User: How does a nanobody grip a surface of mostly β-strands, where exposed methionines and aromatic rings lie among charged side chains? The target is a DUF4926 domain-containing protein from Cyanophyceae.

Target: MNNFKELDMVALTEDRQTTHFETGVPITLYKRQVGTIVMEYDGKAFEVEFSNNDGTTYAMETVPANQLILLHYQLVTAIA

Starting nanobody: QLQLVESGGGLVQAGGSLRLSCTASGRTRTMGWFRQGPGKEREFVALIVVGNGETYYADSVKGRFTISRDNAKNTLYLQMNSLKSEDTAVYYCAAREGYGGSPRPMGYWGKGTRVTVSS

Predicted complex (target, then binder):
Amino acid sequence: MNNFKELDMVALTEDRQTTHFETGVPITLYKRQVGTIVMEYDGKAFEVEFSNNDGTTYAMETVPANQLILLHYQLVTAIA
Amino acid sequence: QLQLVESGGGLVQAGGSLRLSCTASGRTRTMGWFRQGPGKEREFVALIVVGNGETYYADSVKGRFTISRDNAKNTLYLQMNSLKSEDTAVYYCAAREGYGGSPRPMGYWGKGTRVTVSS
């Protein structure tokens, strides 16, 4: 059930090789690394922003829906 | 600053084909096509991830449109077949830079190219 929307928090389900957002240096994003959805492509793929604790972006990735899992840090109600 | 220039729009009869091009002035990571019909919101059409070549399509165009890219020319294409009147729109090329640049997910947009599908 991949009904993601903008501003959802998500985690990667597998490792990804990419480059640092600012420097272009090769980096690895690991399974369970957490990001925020910042754009949707008709539910097929999403742009995901990965940020440091100070709010700066270290990666921005186009990730297929099946490589993301929705995270809940708030209490989830049975109706919602 | 990354620049995107579209071309290839025009008038075509329903059932016909048309190929759009978009040339980028710098390195890109993700490129795509979006469109906006008269009085409608801009909508996603197709996307290609430059590094691994994976493609994604809106349901409304899947099977009829093909996105592709020529790395040597730094040019994005959209092959549109079996065109319908509802495909009439201004088509925009959009992209994210390879690194740095805009913090927005699709930070760079072309001026658009008009496609009119007549019945």

Expert: It has to cover the greasy groups while giving nearby charges partners or access to water. All structures and outcomes here are computed, not measured. Numbering runs sequentially along each chain, without an antibody scheme, and each mutant is built on the incumbent, the best design so far.

User: Rank Leu47 to Phe, Glu54 to Arg, Gly100 to Arg and Arg104 to Ser, together, against the starting nanobody.

Expert: The start is predicted to bind far more strongly and stays. Its Leu47 rests on target Tyr41, and its Gly100 shares a backbone hydrogen bond with target Phe21, while Glu54 and Arg104 are peripheral. The mutant cannot be placed reliably, so crowding at 47 or 100 is only a guess.

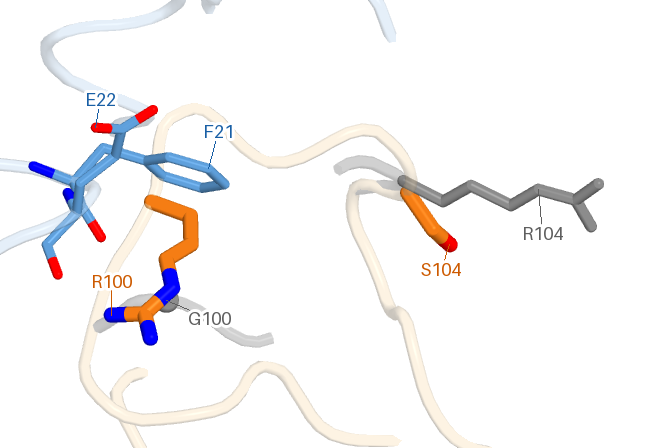
Gly100 to Arg and Arg104 to Ser, overlaid on the incumbent's pose, with old side chains gray, new ones orange, and target Phe21 and Glu22 blue. In every panel, a dashed line is a polar contact in that particular model; a bond that most other predictions lack is treated as absent in the text.

User: Would you expect Gly98 to Asn, Gly100 to Arg and Pro105 to Leu to loosen the hold?

Expert: Yes, the predicted hold loosens greatly, with no convincing complex. Binder Pro105 normally nestles against target Val38, Met39 and Glu47. Disturbing that fit or Gly100's backbone bond may matter more than replacing Gly98, which only grazes target Thr19.

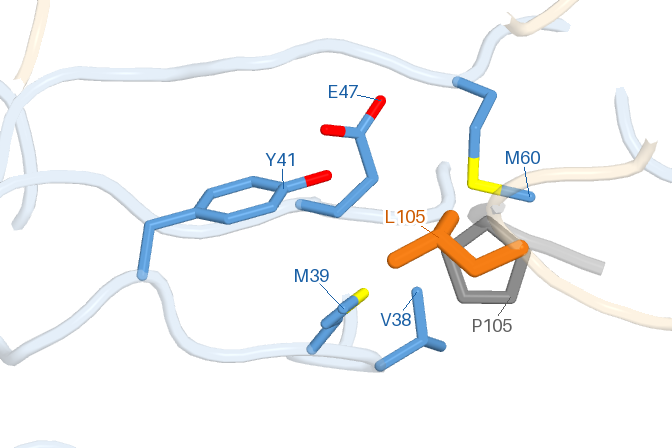
Pro105 to Leu beside target Val38, Met39, Glu47 and Met60.

User: Explain briefly how Met106 to Leu affects binding.

Expert: It leaves predicted binding about as is, so the incumbent stays. Both side chains lie against target Met39 and Tyr41, suggesting that either hydrophobic shape serves.

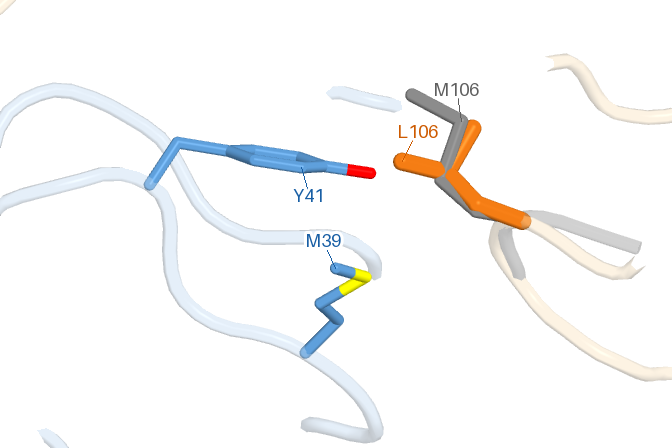
Met106 to Leu beside target Met39 and Tyr41.

User: Does Pro105 to Tyr enhance affinity?

Expert: No, predicted affinity is diminished, and the binding geometry becomes uncertain. Proline's compact ring and constrained backbone probably suit the patch at target Val38, Met39 and Glu47 better than a bulky phenol does.

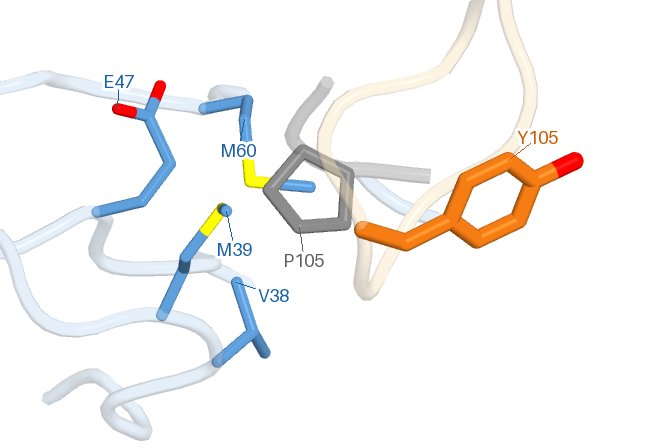
Pro105 to Tyr near target Val38, Met39, Glu47 and Met60.

User: Will the target be bound less tightly after Leu47 to Trp, Tyr56 to Phe and Tyr99 to Phe?

Expert: Yes, far less tightly, the prediction says. In the incumbent, Leu47 meets target Tyr41, Tyr56 covers target Lys44, Ala45 and Pro64, and Tyr99 lies on target Thr23 and Gly24. Without a dependable mutant structure, I cannot separate the added bulk from the lost hydroxyls.

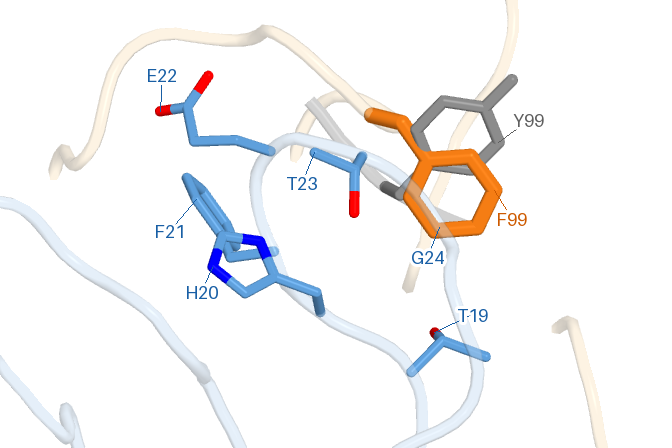
Tyr99 to Phe alongside target Thr19 through Gly24.

User: Predict the consequence of Arg29 to Asn, Thr30 to Ser, Gly98 to Arg and Met106 to Tyr.

Expert: Weaker engagement is predicted, with no settled orientation. Binder Arg29 hydrogen-bonds to target Thr18 and forms a salt bridge with target Glu61, which neutral asparagine cannot reproduce. Thr30's hydrogen bond to target Thr62 and Met106's packing could also suffer.

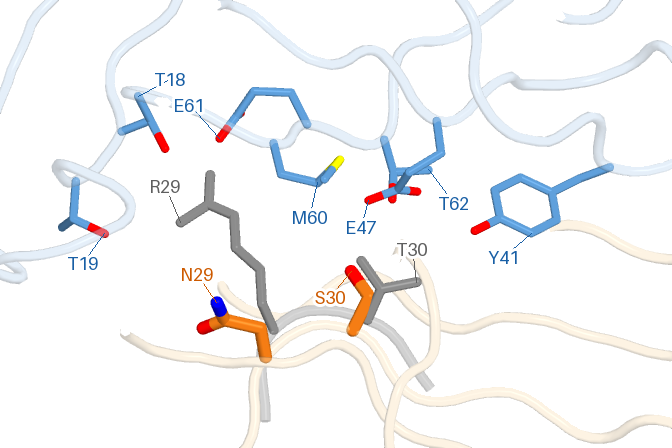
Arg29 to Asn and Thr30 to Ser near target Thr18, Glu61 and Thr62.

User: Which binds more strongly, the incumbent or a mutant with Arg96 to Trp, Gly100 to Met and Ser102 to Val?

Expert: The incumbent, by prediction. Its Arg96 pairs with target Glu47, hydrogen-bonds to the backbone of target Met60 and lies against that residue. Tryptophan lacks the charge, a plausible cost, but Gly100 and Ser102 change too, and the new contacts are unresolved.

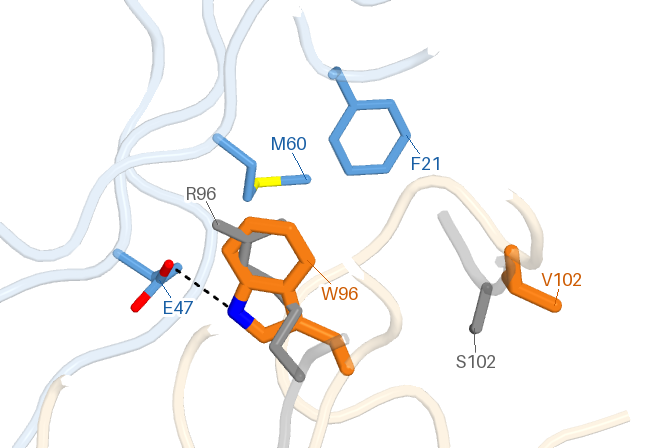
Arg96 to Trp and Ser102 to Val near target Phe21, Glu47 and Met60.

User: Would Arg29 to Leu, Thr30 to Tyr, Leu47 to Gln and Tyr56 to Asp loosen the grip?

Expert: Yes, the modelled grip loosens sharply, and no trustworthy arrangement emerges. Leucine cannot keep the salt bridge to target Glu61, while more polar side chains replace those covering target Tyr41, Ala45 and Pro64. Any of these could contribute.

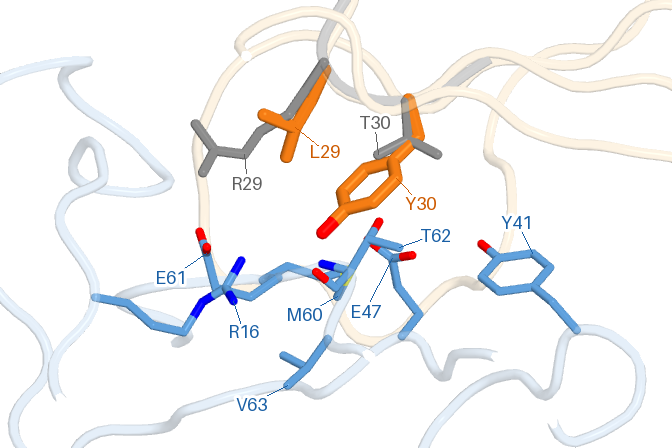
Arg29 to Leu and Thr30 to Tyr, overlaid on the incumbent's pose, near target Glu61 and Thr62.

User: How do Leu47 to Gln, Glu54 to Tyr and Pro103 to Glu alter binding?

Expert: They severely erode predicted binding and leave the complex ill-defined. Binder Glu54 only brushes target Pro64, as Pro103 does target Phe21 and Met60. Losing leucine's hydrophobic contact with target Tyr41 is one suspect, and freeing the loop from a proline is another.

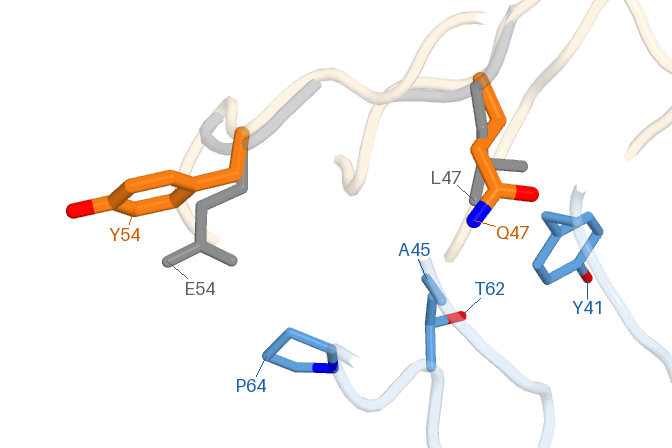
Glu54 to Tyr and Leu47 to Gln, overlaid on the incumbent's pose, near target Tyr41 and Pro64.

User: Does the mutant with Thr30 to Ser, Pro105 to Phe and Met106 to Val show enhanced affinity?

Expert: No, computed affinity is greatly diminished, and its placement is unclear. Binder Pro105 and Met106 both sit against target Met39. Phenylalanine may fit poorly at 105, as tyrosine seems to, though its effect is not isolated.

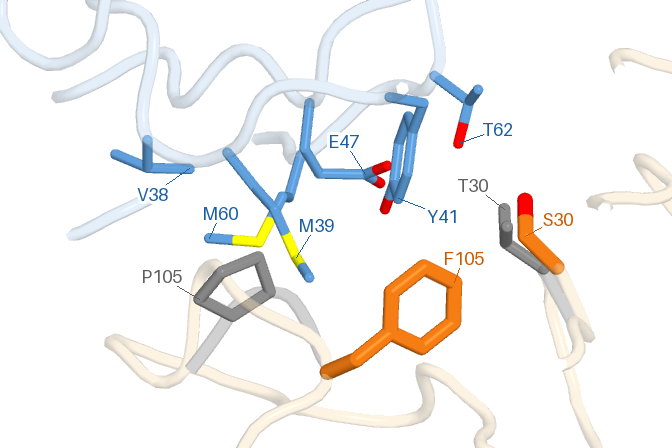
Pro105 to Phe and Thr30 to Ser, overlaid on the incumbent's pose, near target Val38, Met39 and Thr62.

User: Will the target be held less tightly after Thr30 to Val?

Expert: No, it is predicted to be held more tightly, and this mutant becomes the incumbent. The hydrogen bond to target Thr62 gives way to light contact with target Glu47 and Thr62. Those contacts don't explain the gain, but a similarly sized side chain without a hydroxyl may be cheaper to remove from water.

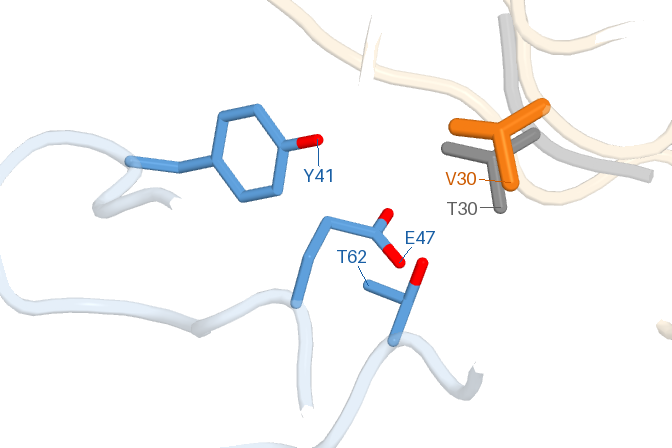
Thr30 to Val beside target Tyr41, Glu47 and Thr62.

User: Predict what Arg29 to Gly, Arg96 to Ser, Tyr99 to Phe and Pro105 to Ser do to engagement.

Expert: Much weaker engagement is expected, with no credible bound structure. The arginines that pair with target Glu61 and Glu47 both go, as does Pro105's ring. Tyr99, now hydrogen-bonded to target Thr19, loses its hydroxyl. The losses probably compound.

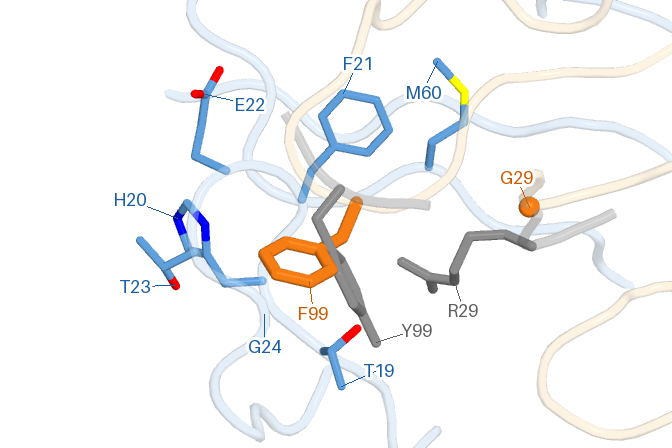
Tyr99 to Phe and Arg29 to Gly near target Thr19 through Gly24 and Met60.

User: Rank Val49 to Gln against the incumbent.

Expert: The incumbent is predicted to bind more strongly. Either side chain leans on target Thr62, so the contacts offer no clear reason.

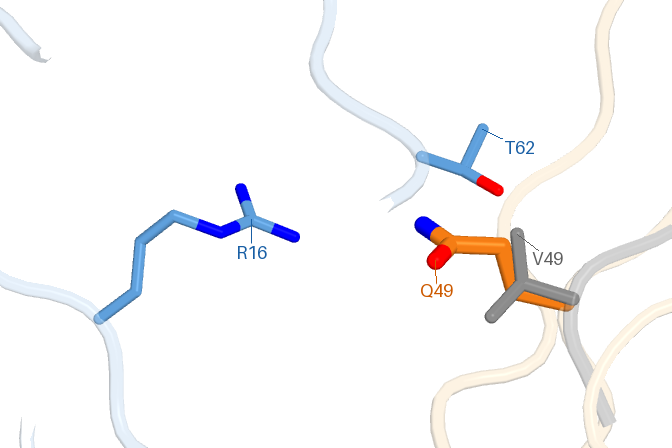
Val49 to Gln beside target Arg16 and Thr62.

User: Would you expect Arg29 to Lys, Val49 to Gln, Gly98 to Arg and Ser102 to Arg to loosen the hold?

Expert: No, the predicted hold tightens, and all four join Val30 in the new incumbent. Lys29 keeps the links to target Thr18 and Glu61, and Gln49 still meets target Thr62. Arg98 and Arg102 only skim target Thr19 and Phe21, respectively, while Tyr99 gains packing against target Glu22. No single change earns the credit, but Gln49, unfavorable alone, is evidently acceptable in this company.

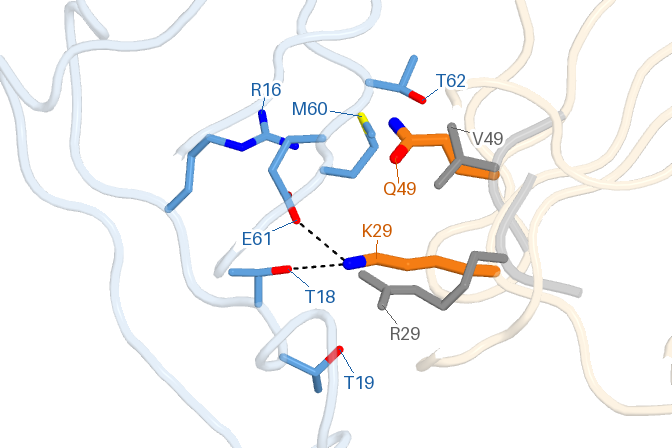
Arg29 to Lys and Val49 to Gln near target Thr18, Glu61 and Thr62.

User: Explain how Asn52 to Asp, Arg96 to Gly and Pro105 to Ala affect binding.

Expert: They erode predicted binding heavily, so the incumbent stays. Gly96 loses the arginine's hold on target Glu47 and Met60, and Ala105 keeps target Met39 and Glu47 but loses target Val38. Position 52 makes no lasting contact either way. New hydrogen bonds from binder Lys29, Gln49 and Arg98 to target Met60, Thr62 and Thr19, respectively, apparently cannot compensate.

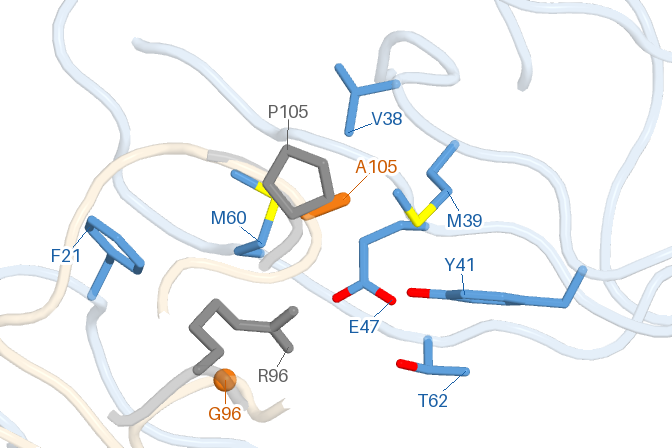
Pro105 to Ala and Arg96 to Gly near target Val38, Met39, Glu47 and Met60.

User: Does combining Glu54 to Asp, Arg102 to Asp and Met106 to Leu enhance affinity?

Expert: Yes, predicted affinity is enhanced, and all three are kept. Like their predecessors, Asp54 has no stable partner, Asp102 grazes target Phe21, and Leu106 covers target Met39 and Tyr41. Binder Pro103 even loses its packing against target Phe21, so the contacts leave this gain unexplained.

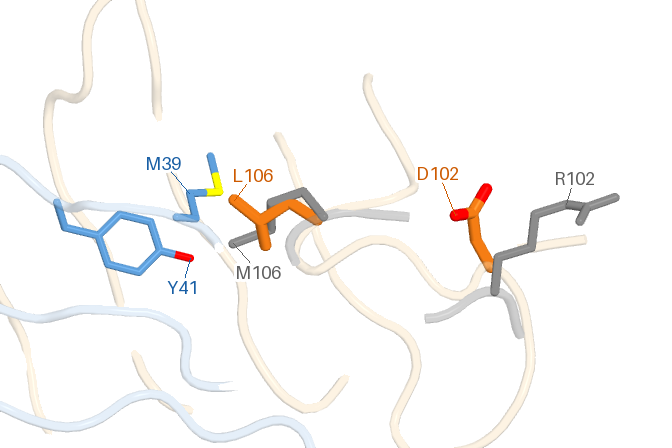
Met106 to Leu and Arg102 to Asp, shown with target Met39 and Tyr41.

User: Which design is best overall?

Expert: The mutant just described, which is predicted to bind far better than the start, with a confidently modelled interface. It carries Lys29, Val30, Gln49, Asp54, Arg98, Asp102 and Leu106.

Final nanobody: QLQLVESGGGLVQAGGSLRLSCTASGRTKVMGWFRQGPGKEREFVALIQVGNGDTYYADSVKGRFTISRDNAKNTLYLQMNSLKSEDTAVYYCAARERYGGDPRPLGYWGKGTRVTVSS

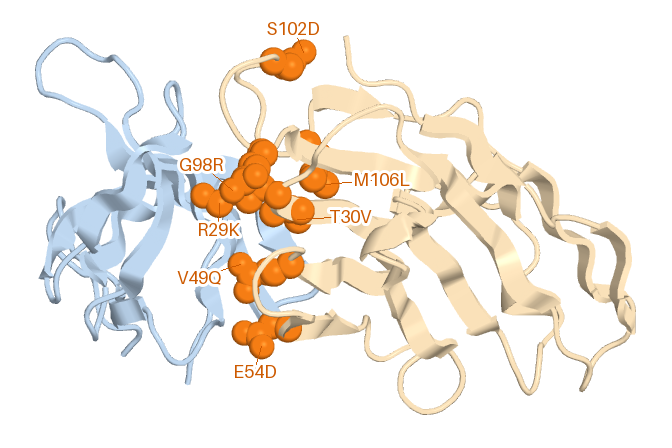
The whole final complex, with the target pale blue, the binder pale orange and side chains that differ from the start as orange spheres.

User: So what does this target want from a binder?

Expert: The predictions favor positive partners for its glutamates: Arg96 for target Glu47, and lysine or arginine at 29 for target Glu61. They also favor hydrophobic cover over target Val38, Met39 and Tyr41, supplied by binder Phe34, Phe44, Leu47, Pro105 and leucine or methionine at 106. At 30, valine outperforms threonine.

Around that core, binder Tyr56 and Asp59 engage target Lys44, while Tyr99 and Gly100 hold the target's stretch from Phe21 to Gly24. Lightly engaged positions, such as 54, 98 and 102, appear to allow more variety.

The predictions argue against a bulky aromatic at 105 and, more tentatively, against replacing Leu47, Arg96 or Gly100. Every mutant that changes one of those three fares worse, but always with other changes present.